Client: I have a nanobody, a single-domain antibody of 113 residues, aimed at a DUF4326 domain-containing protein from Streptomyces; the target sequence may be one domain of it. Residues are counted sequentially along each chain. Target: MSQTRIQRKRTPGWRLADATTNPLGAVIVSRPSRFGNPFTIKDAIEAEWSDPHSACAEMYGEWLRVGTEGGWFNETYRIGKQAFDRRRVLADLHLLRGKDLACTCPLDKPCHADVLLKLANQPEGVA
Starting binder: DVQLVESGGGLVQPGGSLRLSCAASESSIRFPVLAWYRQGPGEQRELVAVILFKKYIYYADSVKGRFTISRDNAKNMVYLLMSNLRPEDTAVYYCNRIYEEPWGQGTQVTVSS

In silico complex, binder last:
């Protein structure tokens, strides 16, 4: 399997194209991408989680898995002027299939990109 | 695998109170979305309360105003404070992620004179 998580760096000269050997390419999924995680590390720290990275990644996965029918989650969350819409993420998961996913999180930390890798690469026609 | 363990059940008179606890088998912080369910004799398991992070809290209509869900994320604990208990609250109480299996052993709450 060629699709994997890669770390987006902020160093001068870093390029997404150089960071992947995947022939299908890579996609940045950190904010401000539509695939960004609206459940921020800051929020997890304020909620007193001792493992904020795990809490945020799990929250992102539960948001996508559970949905809004029970009223527990909003369809859209906003950070500043940007909206993160659950329906759009799910509708656009096909754009991520087979590609490397880049986020600023260190590779040894849980990240919402792990959730997206799993969801986007589920076998088609699983029935 | 991390397991969720329920405790704090017991026998209580109508109008009484109990506090249930839900703990992960490992000390790490997990399960930002957690729910309490209950199953009475001969009944289907029903959702009682949901807590996300610490701030997003939801209750079933049958327990609203009487039950309080809370969490201590530093201790990796979720609680259900049950007040003004009624005989119909008699059930085995479970904590779990929403729509997930397997279920733990649960903790028995019996409300009886």
């Amino acid at each position: 399997m060629s699709q994997t998580r890669i770390q987006r760096k902020r160093t001068p000269g870093w390029r997404l194209a150089d960071a992947t050997t995947n022939p299908l390419g890579a996609v940045i999924v950190s904010r401000p991408s539509r695939f960004g995680n609206p459940f921020t590390i800051k929020d997890a720290i304020e909620a007193e989680w001792s493992d904020p990275h795990s809490a945020c990644a799990e929250m992102y996965g539960e948001w996508l898995r559970v949905g809004t029918e029970g009223g527990w989650f909003n369809e859209t969350y906003r950070i500043g002027k940007q909206a993160f819409d659950r329906r759009r993420v799910l509708a656009d998961l096909h754009l991520l299939r087979g590609k490397d996913l880049a986020c600023t999180c260190p590779l040894d930390k849980p990240c919402h990109a792990d959730v997206l890798l799993k969801l986007a690469n589920q076998p088609e026609g699983v029935a | 695998d991390v397991q969720l363990v329920e405790s704090g059940g017991g026998l209580v008179q109508p109008g009484g109170s109990l506090r249930l606890s839900c703990a992960a088998s490992e000390s790490s912080i997990r399960f930002p979305v957690l729910a309490w369910y209950r199953q009475g004799p001969g009944e289907q398991r029903e959702l009682v309360a949901v807590i996300l992070f610490k701030k997003y809290i939801y209750y079933a209509d049958s327990v609203k105003g009487r039950f309080t869900i809370s969490r201590d994320n530093a201790k990796n604990m979720v609680y259900l404070l049950m007040s003004n208990l009624r005989p119909e609250d008699t059930a085995v109480y479970y904590c779990n992620r929403i729509y997930e299996e397997p279920w733990g052993q649960g903790t028995q709450v019996t409300v009886s004179s």

Client: Where on the target does this binder sit?

Consultant: All structures and binding outcomes discussed here are computed, not measured. In the model, the site joins two target helices, Asp43 to Ala47 and Ser54 to Val66, with nearby loops. Greasy side chains (Phe39, Trp49, Met59, Trp72, Phe73) lie among acids (Asp43, Glu46, Glu48, Glu58, Glu62), with Arg65 as a positive spot. In the starting binder, CDR2 residue Phe53 packs against Phe39, Trp49, Ala55 and Met59, while Lys54 pairs with Glu48. In CDR3, Arg97 pairs with Glu62 and Glu100 with Arg65.

Client: Predict the outcome of I29M/Y58M/I98H on complex formation with the target. The substitutions fall in CDR1, CDR2 and CDR3.

Consultant: Complex formation is predicted to be disfavoured, so the parent sequence stays. In it, the binder's Tyr58 packs on the target's Trp72 and hydrogen-bonds to that residue's backbone. Ile98 packs on Val66 and Trp72, and its own backbone bonds to Arg65. Ile29 has only slight contact with Ser54. The variant has no reliable modelled placement, so its new contacts can't be read. Polar histidine probably suits the greasy surroundings of position 98 poorly, but the three substitutions can't be separated.

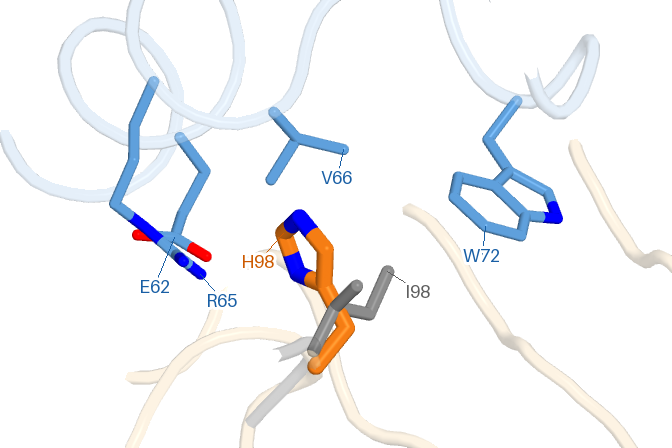
I98H with the old side chain in gray, the new one in orange and the target's Glu62, Arg65, Val66 and Trp72 in blue, the variant laid onto the earlier design's pose. Throughout, dashed lines are the polar contacts of just the one model drawn; only those that persist from model to model count as bonds in the text.

Client: Is binding to the target enhanced by the L52I variant, in CDR2?

Consultant: Yes, enhanced, according to the prediction, and L52I joins the parent sequence. Leu52 packs on the target's Met59, Trp72 and Phe73; Ile52 keeps Met59 and Phe73 and exchanges Trp72 for Phe39. The whole pose shifts. The binder's Val33 and Ala35 now pack on Trp72, and Tyr37 hydrogen-bonds to it, while Pro32 leaves Glu58, Val33 leaves Glu62 and Leu47 leaves Trp72. Both side chains are greasy and equal in size, so the gain may come from the resettled pose more than from the side chain itself.

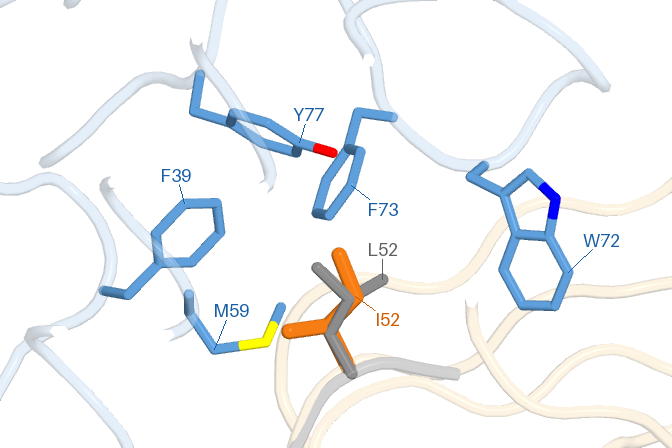
L52I beside the target's Phe39, Met59, Trp72, Phe73 and Tyr77, with the old binder laid onto the new pose.

Client: Can I order P32V/Y58N/R97Y, one substitution in each CDR, without worrying about losing binding?

Consultant: Yes, binding should improve by prediction, and all three are carried forward. Val32 keeps Pro32's packing on the target's Trp49 and Met59 and adds Ala55. Tyr58 has no steady contact in the shifted parent pose, whereas Asn58 hydrogen-bonds with Asn74, a plausible match of polar partners. Residue 97 grazes Trp72 either way. Nearby, the binder's Ile29 gains packing on Ser54, Ala55 and Glu58. In exchange, Arg30 and Arg71 leave Trp49, and Asn73 loses its bond to the Ala47 backbone. Which substitution earns the gain is unknown.

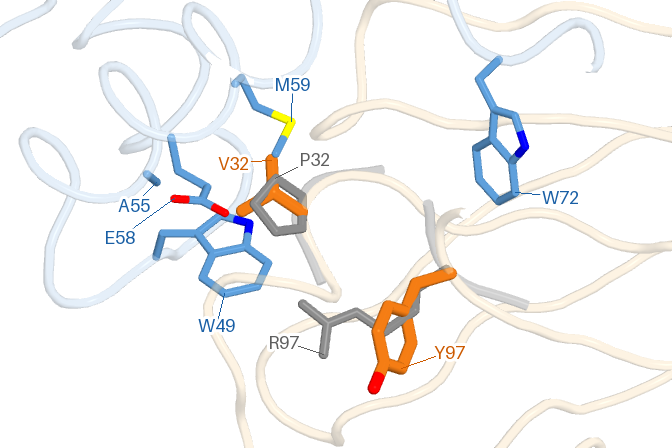
P32V and R97Y, with the target's Trp49, Ala55, Glu58, Met59 and Trp72.

Client: Does the binder attach to the target better than before after Y99L, in CDR3?

Consultant: No, about as before in the prediction, so the parent sequence keeps Tyr99. That tyrosine packs on the target's Glu69 and hydrogen-bonds to its backbone. Leu99 gives up both and only brushes Arg65. Since the loss costs nothing noticeable, the Glu69 contact probably contributes little.

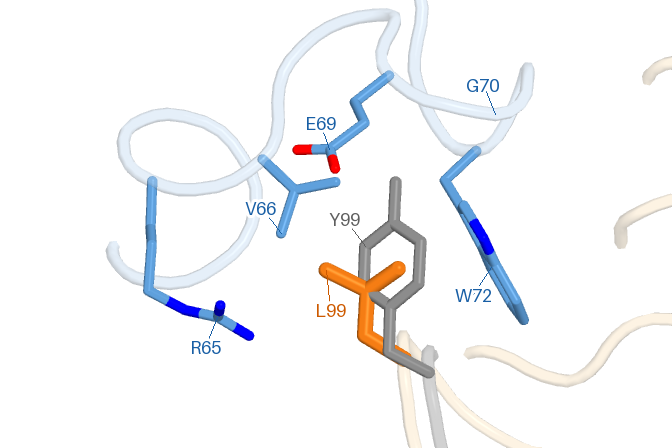
Y99L near the target's Arg65, Val66, Glu69, Gly70 and Trp72.

Client: Can V33F/V50I/F53Y, one substitution in CDR1 and two in CDR2, be regarded as beneficial for engagement of the target?

Consultant: No, it is predicted to be strongly detrimental, and the parent is kept. There, Val33 packs on the target's Met59 and Trp72, and Val50 on Trp72. Phe53 is the most buried in contacts, touching Asp43, Ala44, Ala47, Trp49, Ala55 and Cys56. The model finds no dependable placement for any of the replacements. Tyrosine's added hydroxyl may sit badly in Phe53's mostly greasy surroundings, though the blame can't be divided among the three.

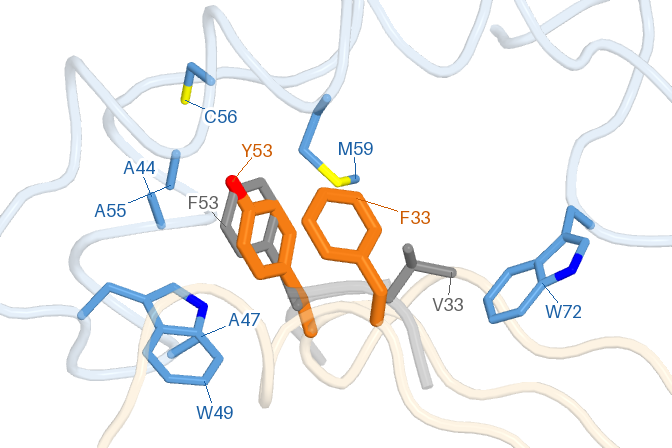
V33F and F53Y, with the target's Ala44, Ala47, Trp49, Ala55, Cys56, Met59 and Trp72.

Client: Does the L34M variant, in CDR1, bind the target more tightly or more loosely than the parent sequence?

Consultant: More loosely, by prediction, so Leu34 remains. Leucine and methionine both make only marginal contact with the target's Trp72, and no other contact changes. The contacts don't explain the drop.

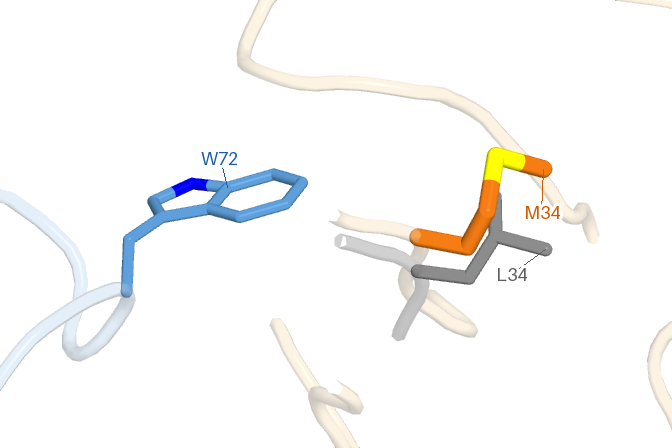
L34M and the target's Trp72.

Client: Predict the outcome of S28D/Y97V/I98T on complex formation. The first is in CDR1, the others in CDR3.

Consultant: Complex formation is predicted to be strongly disfavoured, and none of the three is kept. Ile98 packs on the target's Glu62, Val66, Trp72 and Phe73; Thr98 retains only a light touch on Trp72. Ser28's faint contact with Trp49 disappears in Asp28, while residue 97 still grazes Trp72. Elsewhere, the binder's Ile29 leaves Ala55 and Glu58, and Tyr37 stops packing on Trp72. Threonine is more polar than isoleucine, which may weaken the greasy contact, but no single substitution is isolated here.

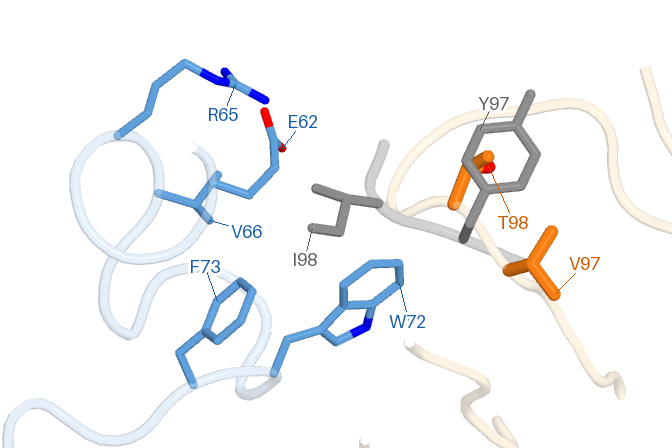
Y97V and I98T, with the target's Glu62, Arg65, Val66, Trp72 and Phe73.

Client: Is binding enhanced by the I52D/F53I variant, two neighbours in CDR2?

Consultant: No, it is predicted to be greatly diminished, so the parent stands. Ile52 packs on the target's Phe39, Met59 and Phe73, and Phe53 fills its contacts from Asp43 to Cys56. Neither replacement has a trustworthy modelled position. A charged aspartate facing those greasy residues is a likely problem, but swapping the aromatic ring for isoleucine could also contribute.

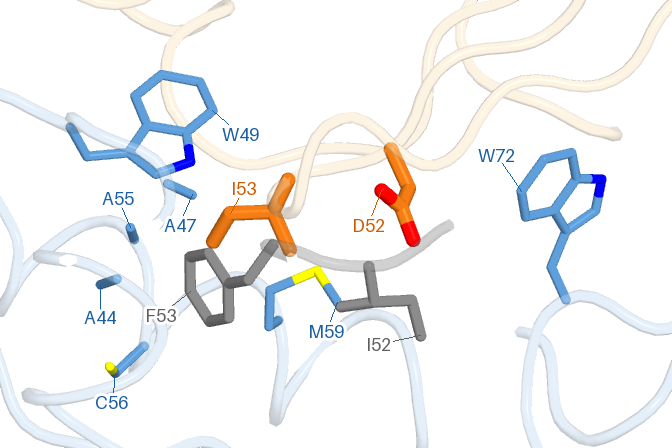
I52D and F53I, with the target's Ala44, Ala47, Trp49, Ala55, Cys56, Met59 and Trp72.

Client: Can I order Y56P, also in CDR2, without worrying about losing binding?

Consultant: No, binding likely drops, and the predicted loss is large. The parent's Tyr56 packs on the target's Phe39 and Tyr77 and hydrogen-bonds to the backbone of Pro38. With proline, no placement can be trusted. As the only substitution, Y56P carries the loss itself; proline's rigidity may disturb the loop.

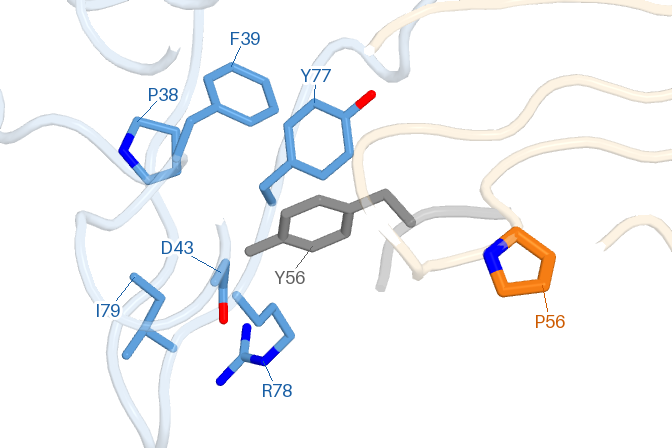
Y56P near the target's Pro38, Phe39, Asp43, Tyr77, Arg78 and Ile79, the variant laid onto the earlier design's pose.

Client: After L34W, in CDR1, does the binder attach to the target better than before?

Consultant: No, it attaches much less well by prediction, and Leu34 stays. Leucine's slight contact with the target's Trp72 gives way to no steady contact at all. Around it, the binder's Ile98 leaves Val66, Ile29 gains Trp49, and Asn73 moves its hydrogen bond from the Glu48 backbone to that of Ala47. Asp72 also moves away from the like-charged Glu48. Tryptophan is much larger than leucine, and its bulk may disturb the neighbouring contacts.

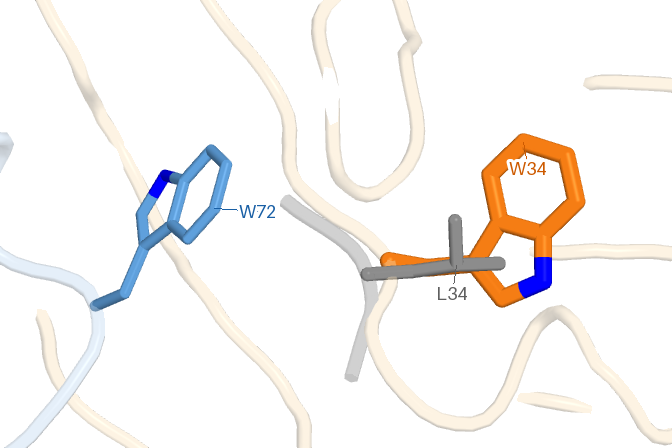
L34W and the target's Trp72.

Client: Can I29E/F53S, in CDR1 and CDR2, be regarded as beneficial for engagement?

Consultant: No, it is predicted to be severely detrimental, leaving the parent unchanged. Ile29 packs on the target's Ser54, Ala55 and Glu58, and Phe53 on its broad set including Ala44, Ala47 and Trp49. The variant's pose is too uncertain to show what replaces them. Both substitutions exchange a greasy side chain for a polar or charged one, a probable mismatch, though their shares are unknown.

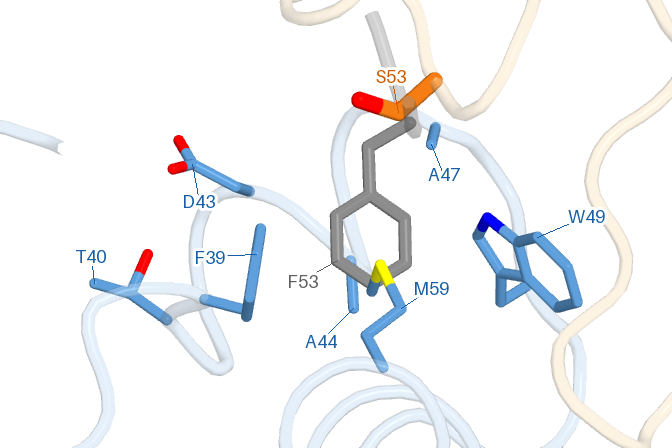
F53S, with the target's Phe39, Thr40, Asp43, Ala44, Ala47, Trp49 and Met59.

Client: Is the V33G/I52L/Y56G variant, one substitution in CDR1 and two in CDR2, a tighter or looser binder than the parent?

Consultant: Much looser, by prediction, so the parent holds. Three contact points are altered at once: Val33 on the target's Met59 and Trp72, Ile52 on Phe39, Met59 and Phe73, and Tyr56 on Phe39, Tyr77 and the Pro38 backbone. The model offers no reliable new arrangement. Glycine has no side chain to pack with, which probably hurts at 33, 56 or both; the part played by I52L can't be told.

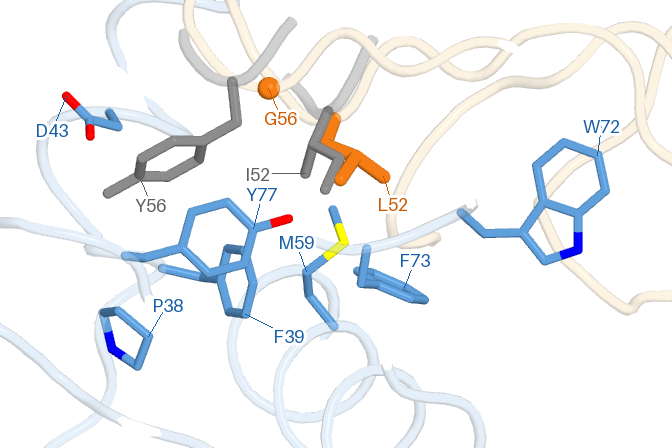
I52L and Y56G, with the target's Pro38, Phe39, Asp43, Met59, Trp72, Phe73 and Tyr77.

Client: Predict the outcome of V33Y, in CDR1, on complex formation.

Consultant: Complex formation is predicted to be strongly disfavoured, and Val33 is retained. Yet Tyr33 appears to gain contacts: it keeps the target's Met59 and Trp72, adds Glu58 and Glu62, and hydrogen-bonds with Glu58. The binder's Phe31 also gains Trp49, Phe53 gains Met59, and Tyr56 bonds with Asp43. Against that, Ile52 leaves Phe39 and Asn73 loses its bond to the Glu48 backbone, while Asp72 moves away from Glu48. Tyrosine's extra bulk may force a costly rearrangement, but the contacts alone don't account for so large a loss.

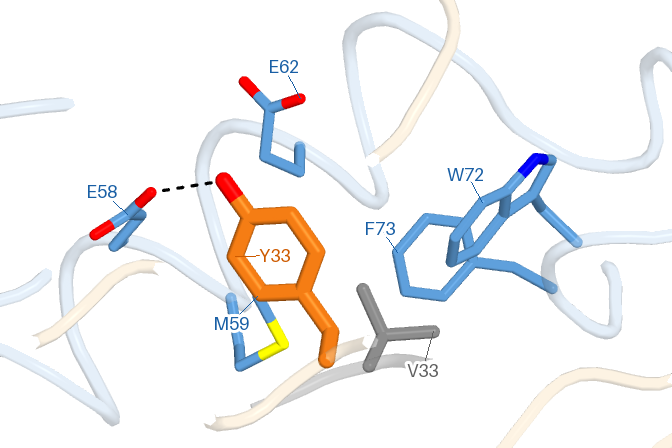
V33Y, with the target's Glu58, Met59, Glu62, Trp72 and Phe73.

Client: Is binding enhanced by F31L/Y56L, in CDR1 and CDR2?

Consultant: Yes, enhanced in the prediction, and both leucines enter the parent sequence. Residue 31 grazes the target's Trp49 before and after. Leu56 keeps the packing on Phe39 but gives up Tyr77 and the hydrogen bond to the Pro38 backbone. The binder's Lys55 also loses its salt bridge and packing with Asp43. These are mostly losses, so the contacts don't explain the gain, and the two substitutions can't be credited separately.

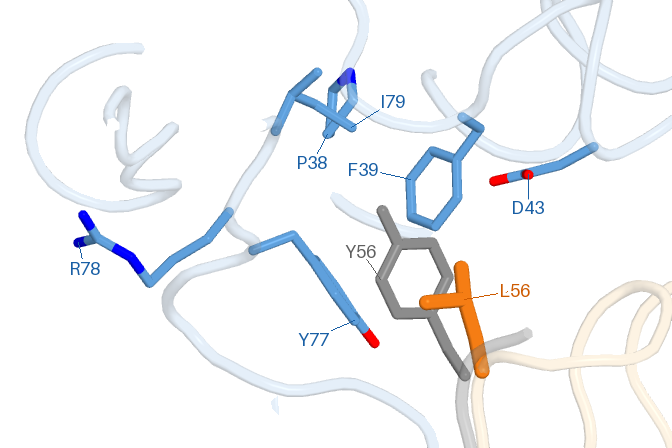
Y56L near the target's Pro38, Phe39, Asp43, Tyr77, Arg78 and Ile79.

Client: Can I order F53K, in CDR2, without worrying about losing binding?

Consultant: No, binding likely drops, with a large predicted loss. In the current parent, Phe53 touches the target's Phe39, Asp43, Ala44, Ala47, Trp49, Ala55 and Cys56. Lys53 has no dependable placement. This substitution stands alone, so the loss belongs to position 53: a charged lysine probably can't replace a greasy ring there, even with Asp43 nearby.

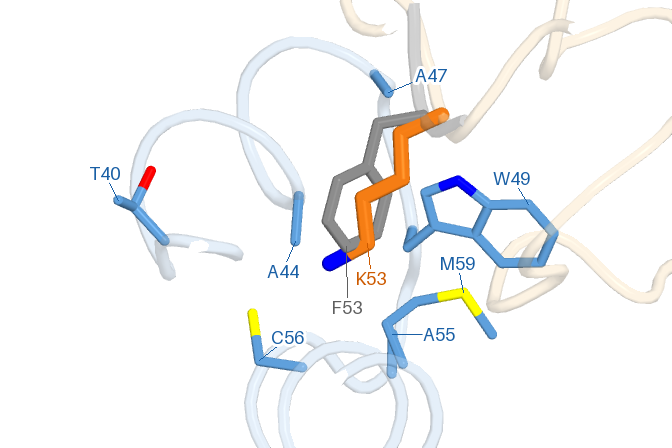
F53K, with the target's Thr40, Ala44, Ala47, Trp49, Ala55, Cys56 and Met59, the variant laid onto the earlier design's pose.

Client: After L34F/Y99H, in CDR1 and CDR3, does the binder attach better than before?

Consultant: No, it attaches less well by prediction, and the parent is unchanged. Phe34 has the same faint contact with the target's Trp72 as Leu34. Tyr99 only skims Arg65, while His99 skims Glu62, Arg65 and Trp72. Nothing in these contacts explains the loss or assigns it to either substitution.

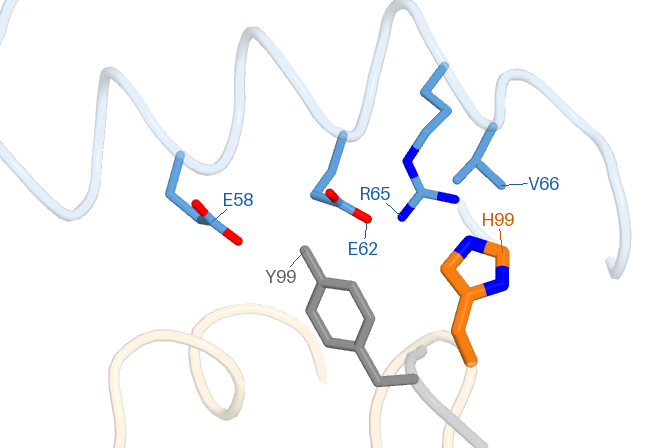
Y99H, with the target's Glu58, Glu62, Arg65 and Val66.

Client: Can Y99D, in CDR3, be regarded as beneficial for engagement of the target?

Consultant: Yes, it is predicted to be beneficial, and Asp99 is carried forward. Where Tyr99 merely skims the target's Arg65, Asp99 forms a salt bridge with it. The likely reason is the pairing of opposite charges, which seems to outweigh the nearby, like-charged Glu62. The binder's Ile29 loses its packing on Ala55 along the way.

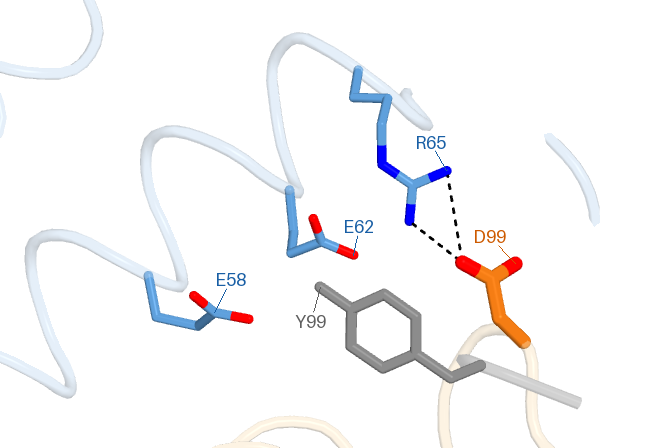
Y99D, with the target's Glu58, Glu62 and Arg65.

Client: Does the I29S/I52E variant, in CDR1 and CDR2, bind more tightly or more loosely than the parent?

Consultant: Far more loosely, by prediction, so both isoleucines stay. Ile29 packs on the target's Glu58, and Ile52 on Phe39, Met59 and Phe73. The variant's placement is unreliable. A charged glutamate among those greasy residues is a probable cause, but I29S may add to the loss.

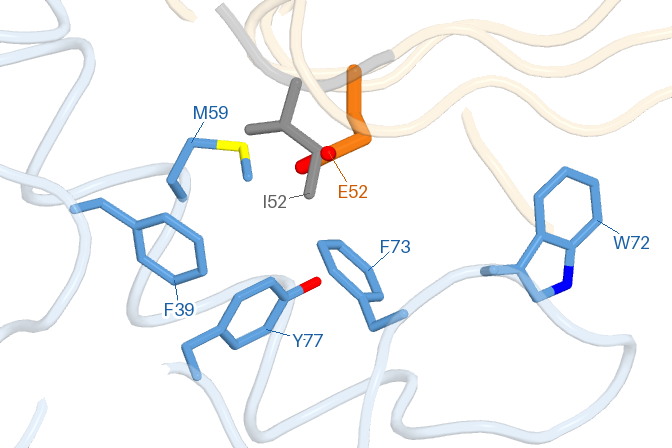
I52E, with the target's Phe39, Met59, Trp72, Phe73 and Tyr77.

Client: Predict the outcome of I98N, in CDR3, on complex formation.

Consultant: Complex formation is predicted to be strongly disfavoured, and Ile98 remains. It packs on the target's Val66, Trp72 and Phe73; Asn98 keeps only Trp72. The binder's Ala35 also leaves Trp72, and Tyr37 exchanges its packing there and its bond to the Gly70 backbone for a hydrogen bond with Trp72. Ile29 regains Ala55. Here the substitution is isolated, and polar asparagine is probably a poor match for this greasy patch.

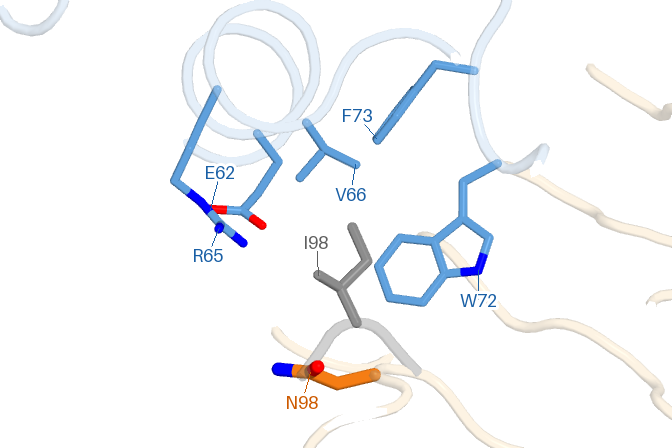
I98N, with the target's Glu62, Arg65, Val66, Trp72 and Phe73.

Client: Which sequence is the overall best?

Consultant: It is the parent carrying L52I, P32V/Y58N/R97Y, F31L/Y56L and Y99D, predicted to bind far better than the starting binder. Final binder: DVQLVESGGGLVQPGGSLRLSCAASESSIRLVVLAWYRQGPGEQRELVAVIIFKKLINYADSVKGRFTISRDNAKNMVYLLMSNLRPEDTAVYYCNYIDEEPWGQGTQVTVSS

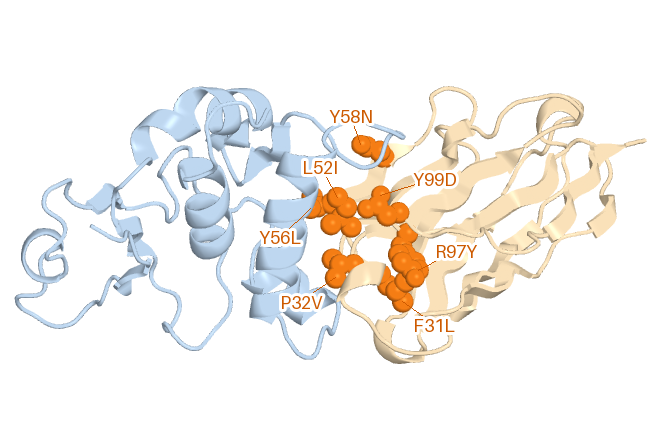
The whole final complex, with the target in pale blue, the binder in pale orange and the side chains that differ from the start as orange spheres.

Client: What does this target want from a binder?

Consultant: The predictions favor a greasy core with a few well-placed polar contacts around it. Phe53 is central, set among the target's Phe39, Ala44, Ala47, Trp49 and Ala55. Lysine alone fails there, and variants containing tyrosine, isoleucine or serine fail too, so keep the phenylalanine. Ile98 needs to stay greasy against Val66, Trp72 and Phe73: asparagine alone is costly, and the combinations with histidine or threonine also lose.

At 52, isoleucine is favored over leucine, and both variants bringing in an acid do badly, though never in isolation. At 33, compact valine suits Met59 and Trp72; tyrosine alone is harmful, and variants with phenylalanine or glycine lose as well. Leu34 is best left alone, although its few contacts don't show why. At 56, leucine is acceptable against Phe39, proline is not, and glycine appears only in a losing combination.

At the rim, Asp99 is favored opposite Arg65, and Asn58 offers a hydrogen bond with Asn74. Asn58 arrived together with Val32 and Tyr97, so its own value is unproven. Above all, avoid placing charged or polar side chains in the greasy core, adding bulk at 33 or 34, or judging a substitution by its number of contacts alone.